The target was a secreted protein from Streptomyces, shown here as one chain that may be only a single domain of the whole.

Target sequence: MIDGFRRVVRRLAASVTASALACGAAAVAPAASAAETAECQVRPAEQHRDWTGMDFTGDLWCELQPGFVRIQSRSTSPVVGRMLYSPSWFVCWKRGSDYLGSDVWYYTQGDQVLTRPVTKAWGYMPAVAVKAPAPEATGLAKCPWS

The starting design was a minibinder of 75 residues built from three helices.

Starting sequence: MSEEERLKKGEIAFDYFAKETQKRVKEFLKKEGVSEKDANSFIHFLLSEYGDSDEVPSEEEIKEVYKKFLELKKR

In silico complex, binder last:
Amino acid sequence: MIDGFRRVVRRLAASVTASALACGAAAVAPAASAAETAECQVRPAEQHRDWTGMDFTGDLWCELQPGFVRIQSRSTSPVVGRMLYSPSWFVCWKRGSDYLGSDVWYYTQGDQVLTRPVTKAWGYMPAVAVKAPAPEATGLAKCPWS
Amino acid sequence: MSEEERLKKGEIAFDYFAKETQKRVKEFLKKEGVSEKDANSFIHFLLSEYGDSDEVPSEEEIKEVYKKFLELKKR
């Protein structure tokens, strides 16, 4: 228990990943992918405030697979809520653990609180549950703390 | 201890961690002249990395993590 915070300090020293964003004109034209994301749109005027009091302007409105919302962007982190309805909104994205082939996680508020009610079900969903193209292509902002 | 009692104990411990960490971090960052928006961003960084911890960080640990957080934000 006492070691938990010291591990965070060590992880921060080791876990900085610099991804070179290859902003290609990706004429990877699987028309099916573009069609599947037709309902996925950035809504720049939507406003949200999370349990810490942080404000977000803009979100990504996308269809999703209902599932768990986790306190951290890791597949092993505690579940705090459940997303029940599709489509829904996501206020930012960040990288985290790999889950089913993606290390992208979206920050949102679940529809139902399951644990840690002080979080009000705010947490992360893995990219595989969100029916969106790569986050860089959506225009959704990276989480400011990432 | 029952399963229900174990889950409740974990919720109480996290509630204490979340409240005290936010308080201590905000006091530290206020001395540094950091805006409330930037302070909330840093709190999120801490909670995103330590969300399953119930140990409140010391001021020295907060200072060290804050320096690394600022380095990340330069990108």

The modelling did not place this design reliably anywhere on the target, so none of its residues could be assigned a dependable contact. Every structure and every binding outcome on this page is a computed estimate, and only an experiment could confirm it. Mutations were tried one set at a time on the template, meaning the best design so far, and the template changed only when a variant was predicted to beat it.

### Variant 1: S48R

Ser48 sits on helix 2 of the binder. The mutation replaced its small, neutral side chain with the long, positively charged one of arginine. With no dependable pose, there were no old contacts to compare.

With S48R in place, the template was predicted to be the better binder of the target, by a plain margin, and it stayed as it was. Arg48 had no dependable contacts either, so the structures did not explain the drop.

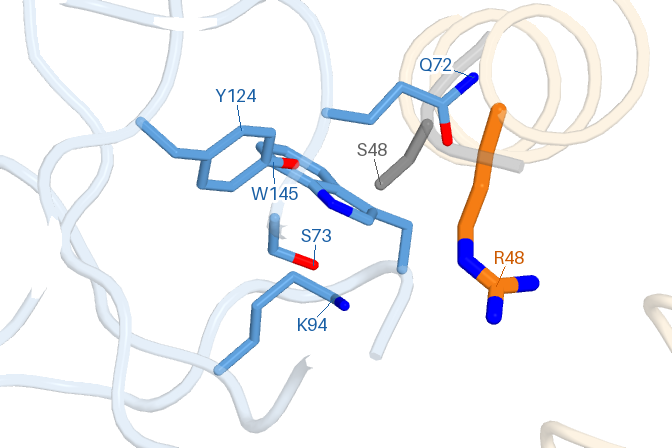
Close-up of S48R, with the old side chain in gray, the new one in orange and target residues Gln72, Ser73, Lys94, Tyr124 and Trp145 in blue. Each close-up shows one of several predicted models, with close polar atoms joined by dashes; some don't hold up in repeat predictions, and the text doesn't count them.

### Variant 2: L29I, N40F, S48R

This variant combined the same arginine with two other mutations. L29I, on helix 1, swapped one greasy side chain for another of similar size. N40F, on helix 2, traded a polar side chain for a large aromatic one. None of the three old residues had a dependable contact.

Logged L29I, N40F and S48R: predicted affinity for the target was maintained, and the template was kept. The variant was not reliably placed, so the contacts cannot show whether the two added mutations offset the arginine.

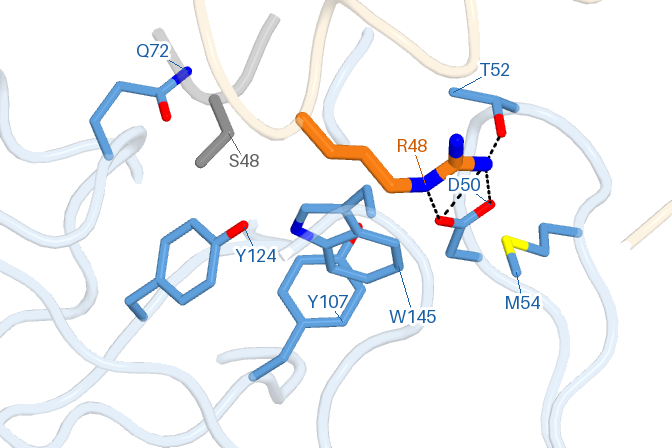
Close-up of S48R in the triple variant, with target residues Asp50, Thr52, Met54, Gln72, Tyr107, Tyr124 and Trp145.

### Variant 3: E64P

Glu64 lies on helix 3. Proline removed its negative charge and put a residue that usually disfavors helices into the middle of one. The old glutamate had no dependable contact with the target.

The consequence of E64P was predicted to be preserved binding, and the template carried on unchanged. Pro64 had no dependable contact, so this result says little about what the target prefers there.

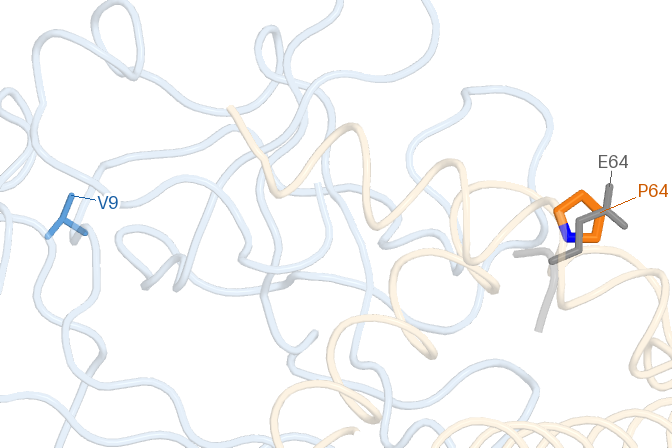
Close-up of E64P, with target residue Val9.

### Variant 4: S48D

Position 48 came up again, this time with aspartate, which is short and negatively charged. The serine in the template still had no dependable contacts.

With S48D in place, the template was predicted to be strongly outperformed as a binder of the target, and the variant became the new template. The complex now had a confident pose. Asp48 formed a salt bridge with the target's Lys94, and its side chain hydrogen-bonded to both the side chain and the backbone of Ser73. Its own backbone hydrogen-bonded to Gln72 and Arg74, and it lay against Tyr124. The likely reason is charge: a negative side chain suits a spot beside a lysine, where the arginine tried earlier would be repelled.

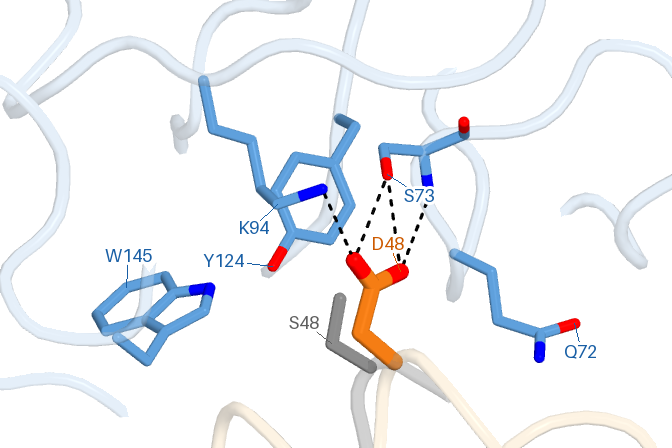
Close-up of S48D, with target residues Gln72, Ser73, Lys94, Tyr124 and Trp145.

### Variant 5: F14E, D48N, D52N

Three mutations went in together. Phe14, on helix 1, had been lying against the target's Ile71, Arg116, Val118 and Thr119, and F14E made it a charged residue. D48N kept the shape of Asp48 but removed the charge that paired with Lys94. D52N did the same in the loop after helix 2, where Asp52 had formed a salt bridge with Arg74, touched Gln72 and Pro78, and hydrogen-bonded to Gln72 through its backbone.

Logged F14E, D48N and D52N: predicted affinity for the target worsened by a large margin, and the template was kept. The confident pose was lost, and with it every dependable contact at the three positions. Losing two negative charges near Lys94 and Arg74, and a greasy ring from a largely nonpolar patch, may all have contributed, but the variant cannot separate them.

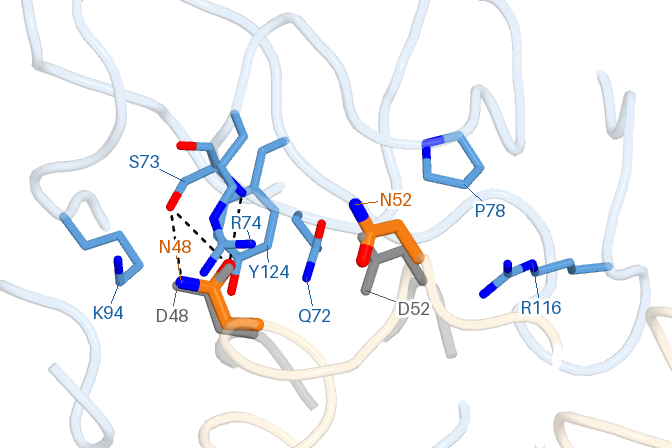
Close-up of D48N and D52N, with target residues Gln72, Ser73, Arg74, Pro78, Lys94, Arg116 and Tyr124.

### Variant 6: E11D

Glu11, on helix 1, had rested against the target's Pro117. Aspartate kept the negative charge on a shorter side chain.

The consequence of E11D was predicted to be stronger binding, by a plain margin, and the variant became the new template. Asp11 touched Thr115 as well as Pro117, and its side chain hydrogen-bonded to the backbone of Arg116. Nearby, Phe14 of the binder gained contact with Trp51, while the backbone of the binder's Gly51 lost a hydrogen bond to Arg116. The shorter acid probably fit this spot better, since it added a polar contact without giving up the proline.

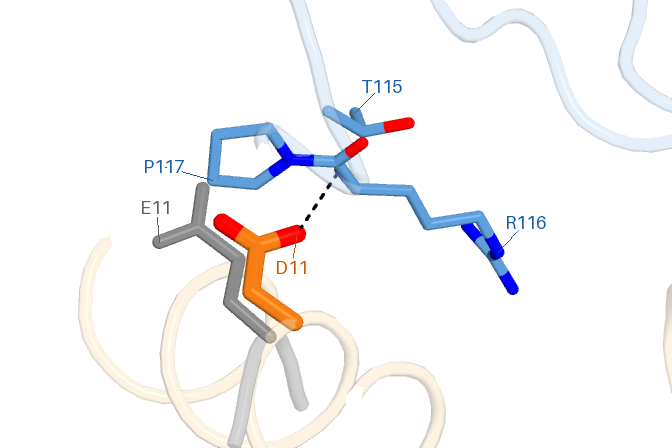
Close-up of E11D, with target residues Thr115, Arg116 and Pro117.

### Variant 7: K26R

Lys26, toward the end of helix 1, had no steady contact with the target. Arginine kept the positive charge and offered more ways to hydrogen-bond.

With K26R in place, the template was predicted to be matched as a binder of the target, and it was kept. Arg26 did gain a side-chain hydrogen bond to the backbone of Thr52. One such bond, probably at an exposed edge, may be worth little once the cost of pulling the side chain out of water is counted.

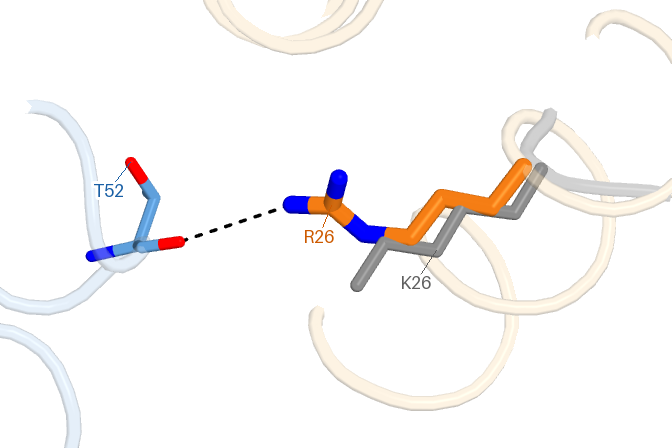
Close-up of K26R, with target residue Thr52.

### Variant 8: D48F, Y50F, L72M

D48F replaced the aspartate, with its Lys94 salt bridge and its bonds to Ser73, with a large nonpolar ring. Y50F, also on helix 2, removed a hydroxyl from a residue that only grazed Gln72. L72M, on helix 3, changed a leucine lying lightly against Trp145 and Ser146.

Logged D48F, Y50F and L72M: predicted affinity for the target worsened by a large margin, and the template was kept. Phe48 kept a backbone hydrogen bond to Gln72 and lay against it, but the contacts with Ser73, Lys94 and Tyr124 were gone. Met72 touched Ser146, and Phe50 still only grazed Gln72. The lost charge pairing is a likely contributor, though the three mutations were not tested apart.

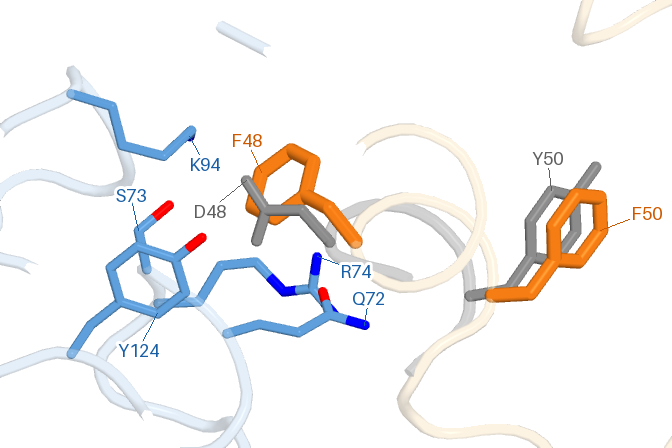
Close-up of D48F and Y50F, with target residues Gln72, Ser73, Arg74, Lys94 and Tyr124.

### Variant 9: D48S

This single mutation put serine, the original residue, back at position 48. It is small and polar like aspartate, but it carries no charge. The aspartate still held its salt bridge with Lys94, its bonds to Ser73, and its backbone bonds to Gln72 and Arg74.

The consequence of D48S was predicted to be much weaker binding, and the template was kept. The binder shifted on the target, and Ser48 retained only the backbone hydrogen bond to Gln72. Asp52 lost its contact with Gln72, and Phe69 lost its contact with Trp145. With no other mutation involved, the result points to the negative charge as what serine could not replace.

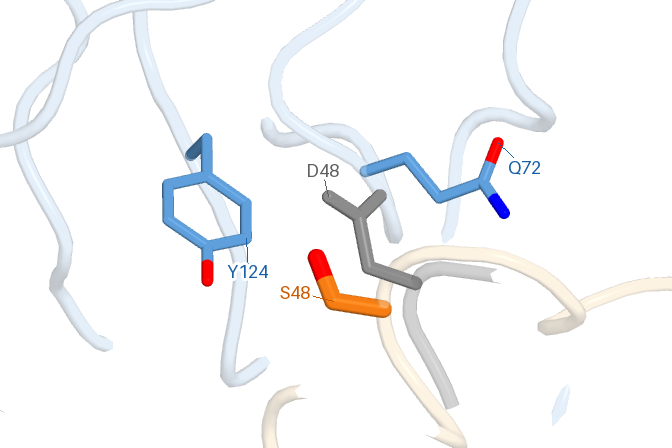
Close-up of D48S, with the old binder laid onto the new pose and target residues Gln72 and Tyr124.

### Variant 10: L72N

Leu72, on helix 3, lay lightly against the target's Trp145 and Ser146. Asparagine made the position polar.

With L72N in place, the template was predicted to be matched as a binder of the target, and it was kept. The side chain of Asn72 hydrogen-bonded to the backbone of Ser146, while Phe69 lost its contact with Trp145. A polar contact gained and an aromatic one lost may have roughly cancelled out.

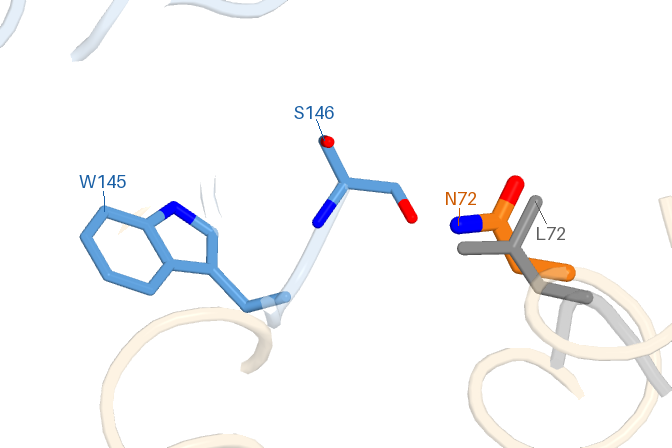
Close-up of L72N, with target residues Trp145 and Ser146.

### Variant 11: L47I

Leu47, on helix 2, sat against Trp51 of the target. Isoleucine is equally greasy but branches closer to the backbone.

Logged L47I: predicted affinity for the target was maintained, and the template was kept. Ile47 stayed against Trp51, reached Ile71 too, and gained a backbone hydrogen bond to Gln72. Since both side chains are nonpolar and of the same size, either probably serves beside the tryptophan.

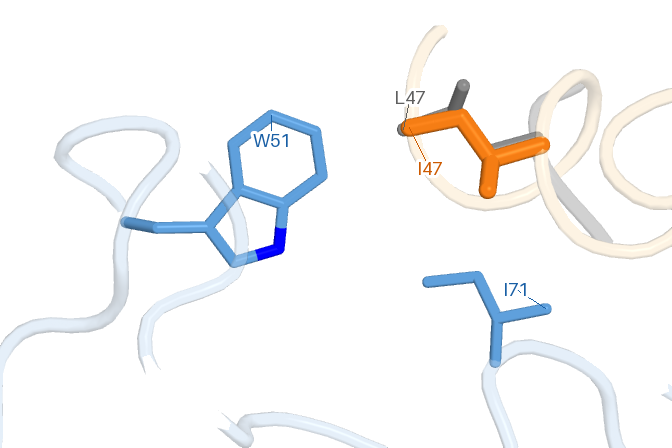
Close-up of L47I, with the old binder laid onto the new pose and target residues Trp51 and Ile71.

### Variant 12: E49A

Glu49, on helix 2, made only light contact with Gln72 and Arg74. Alanine removed its charge and most of its side chain.

The consequence of E49A was predicted to be preserved binding, and the template was kept. The backbone at Ala49 hydrogen-bonded to Arg74, and Asp52 gained a side-chain bond to Gln72, while Lys73 of the binder lost one to the backbone of Pro144. The glutamate side chain had done little at the interface, which probably explains why it could be spared.

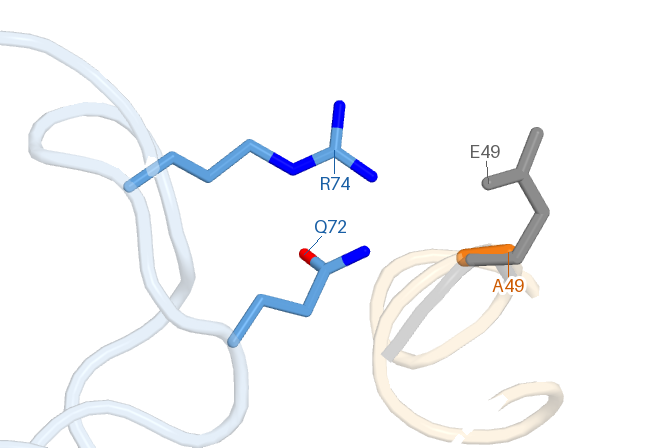
Close-up of E49A, with target residues Gln72 and Arg74.

### Variant 13: F14L

Phe14 now touched Trp51, Ile71, Arg116, Val118 and Thr119. Leucine kept the position nonpolar but gave up the aromatic ring.

With F14L in place, the template was predicted to be matched as a binder of the target, and it was kept. Leu14 held on to Trp51, Arg116 and Val118 but lost Ile71 and Thr119. Phe17 moved against Trp51 and Ala18 against Val118, while Phe69 lost its contact with Trp145. These neighboring nonpolar contacts may have made up for the smaller side chain.

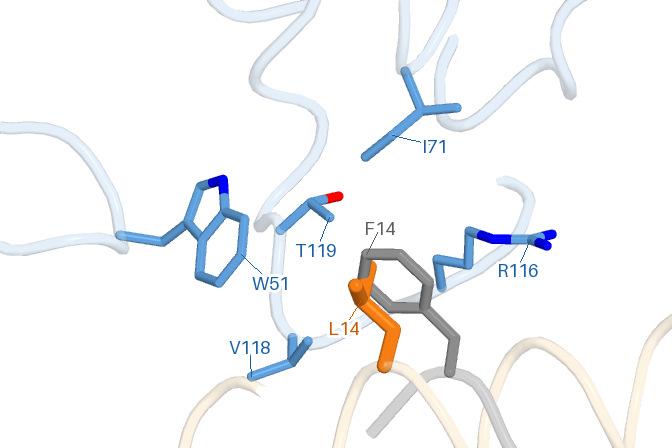
Close-up of F14L, with target residues Trp51, Ile71, Arg116, Val118 and Thr119.

### Variant 14: S41A, F45A, L72R

S41A and F45A trimmed two helix 2 residues. Ser41 lay lightly near Met54, Pro144 and Trp145, and Phe45 lightly near Trp145. L72R put a long positive side chain where Leu72 had brushed Trp145 and Ser146.

Logged S41A, F45A and L72R: predicted affinity for the target worsened by a plain margin, and the template was kept. Arg72 hydrogen-bonded to the backbone of Trp145, and the two alanines kept light contacts. Asp48, however, lost its bonds to Ser73 and its backbone bond to Gln72, and paired with Arg74. That disturbance may account for the drop, but no single mutation can be blamed.

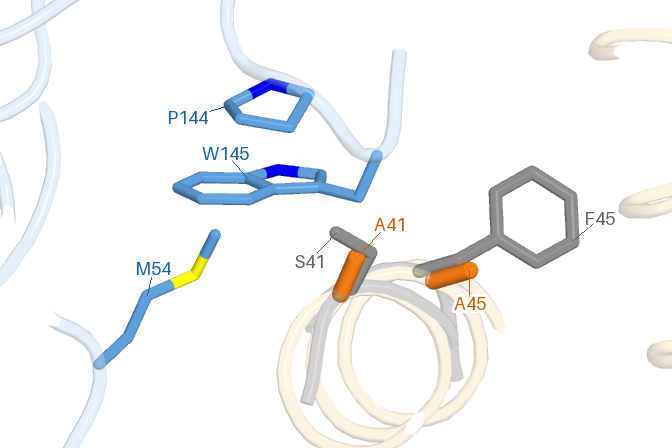
Close-up of S41A and F45A, with target residues Met54, Pro144 and Trp145.

### Variant 15: L7I, L29A, N40H

L7I, on helix 1, changed the shape of a greasy residue that only grazed Thr115. L29A shortened a helix 1 side chain with no steady contact. N40H, on helix 2, replaced an asparagine lying against Met54 with histidine, which is larger, aromatic and still polar.

The consequence of L7I, L29A and N40H was predicted to be stronger binding, by a plain margin, and the variant became the new template. His40 hydrogen-bonded to both the side chain and the backbone of Thr52 and lay against Thr52, Gly53 and Met54. Ile7 sat more firmly against Thr115, and Ser41 gained contact with Trp145. Histidine made the most new contacts, perhaps because it is both polar and aromatic, but the gain belongs to the set.

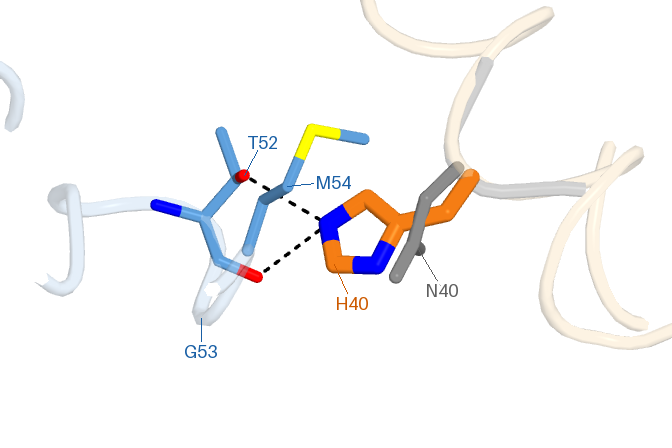
Close-up of N40H, with the old binder laid onto the new pose and target residues Thr52, Gly53 and Met54.

### Variant 16: F14I, Y50F, L72F

F14I replaced the ring that touched Trp51, Ile71, Arg116, Val118 and Thr119 with a smaller, branched side chain. Y50F again removed the hydroxyl from a residue grazing Gln72. L72F put a ring on helix 3, where Leu72 no longer had a steady contact.

With the three mutations in place, the template was predicted to be by far the better binder of the target, and it was kept. The binder shifted. Ile14 touched only Arg116, Phe50 moved against Val8 of the target, and Phe72 sat against Ser146. Asp11 lost its bond to the backbone of Arg116, and His40 lost its side-chain bond to Thr52. The loss of nonpolar contact around position 14 may have mattered, but the mutations were not separated.

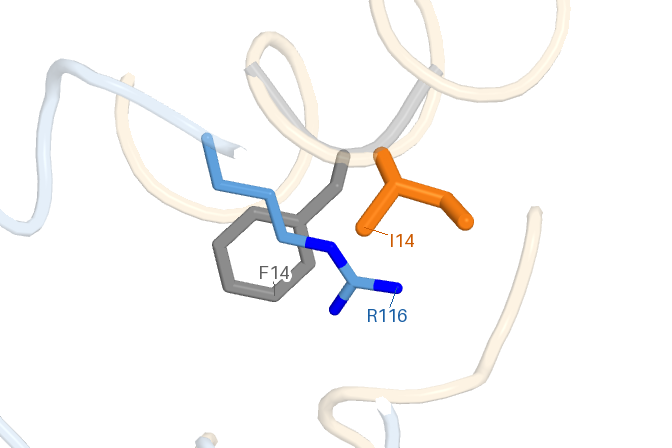
Close-up of F14I, with the old binder laid onto the new pose and target residue Arg116.

### Variant 17: H40Y, V65F, K73S

H40Y kept a polar aromatic residue where His40 had bonded to Thr52 and touched Gly53 and Met54. V65F enlarged a helix 3 residue with no steady contact. K73S removed a positive charge from a residue that only grazed Pro144.

Logged H40Y, V65F and K73S: predicted affinity for the target was maintained, and the template was kept. Tyr40 still lay against Gly53 and Met54 but lost Thr52. Phe65 and Ser73 had no steady contact, and Ser41 moved against Pro144. An aromatic ring at position 40 may be enough to hold that patch, though the other two mutations could have masked a small loss.

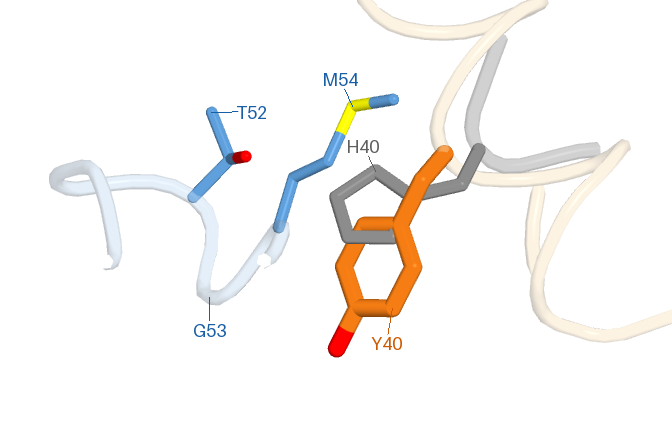
Close-up of H40Y, with target residues Thr52, Gly53 and Met54.

### Variant 18: D48L

The last mutation replaced Asp48 with leucine, which is nonpolar and uncharged. The aspartate had its salt bridge with Lys94, its side-chain bonds to Ser73, its backbone bond to Gln72 and its contact with Tyr124.

The consequence of D48L was predicted to be much weaker binding, and the template was kept. The binder settled in a different pose, with Leu48 against Tyr107 and Trp145 and its backbone bonded to Tyr124 and Trp145. Leucine cannot pair with Lys94, and its new nonpolar contacts apparently did not compensate.

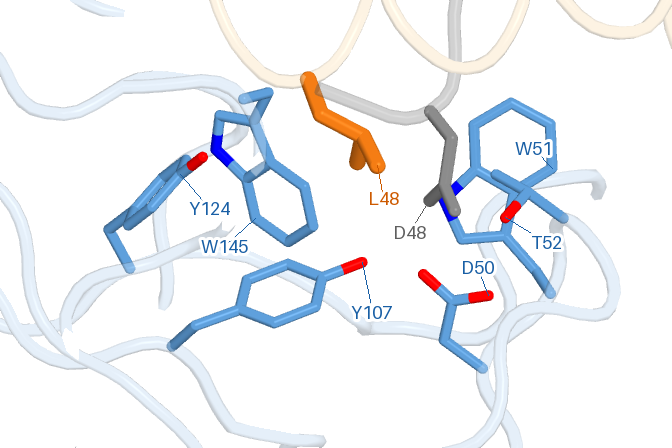
Close-up of D48L, with the old binder laid onto the new pose and target residues Asp50, Trp51, Thr52, Tyr107, Tyr124 and Trp145.

### The final design

The best design was the template set by the fifteenth variant. It carried L7I, E11D, L29A, N40H and S48D relative to the start, and was predicted to bind far better than the starting design.

Final sequence: MSEEERIKKGDIAFDYFAKETQKRVKEFAKKEGVSEKDAHSFIHFLLDEYGDSDEVPSEEEIKEVYKKFLELKKR

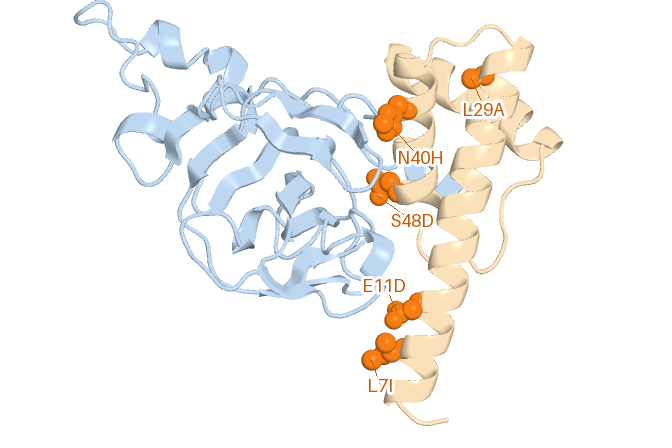
The whole final complex, with the target in pale blue, the binder in pale orange and the side chains that differ from the start as orange spheres.

### What this target wants from a binder

The predictions favor one position above all. Residue 48 should be aspartate, facing Lys94 and Ser73 of the target. Serine and leucine were each predicted to be far worse on their own, and asparagine and phenylalanine failed in combinations. Arginine looked worse even than serine in the starting design.

On helix 1, position 11 favors aspartate over glutamate, beside Pro117 and the backbone of Arg116. Position 14 favors a nonpolar side chain against Trp51 and Val118. Phenylalanine and leucine were predicted to be equivalent, while glutamate and isoleucine appeared only in combinations that did much worse.

On helix 2, position 40 appears to suit a polar aromatic residue near Thr52, Gly53 and Met54, though histidine and tyrosine were tested only alongside other mutations. Position 47 accepts leucine or isoleucine against Trp51. Asp52, in the loop that follows, touches Gln72 and Pro78 and is probably worth keeping, although its one replacement was never isolated.

Other positions looked more forgiving: 26 took arginine, 49 took alanine and 72 took asparagine with no predicted change. What the predictions advise against is losing the negative charge at 48, and, less certainly, placing a charge at 14 or trimming 41 and 45 while adding a positive charge at 72.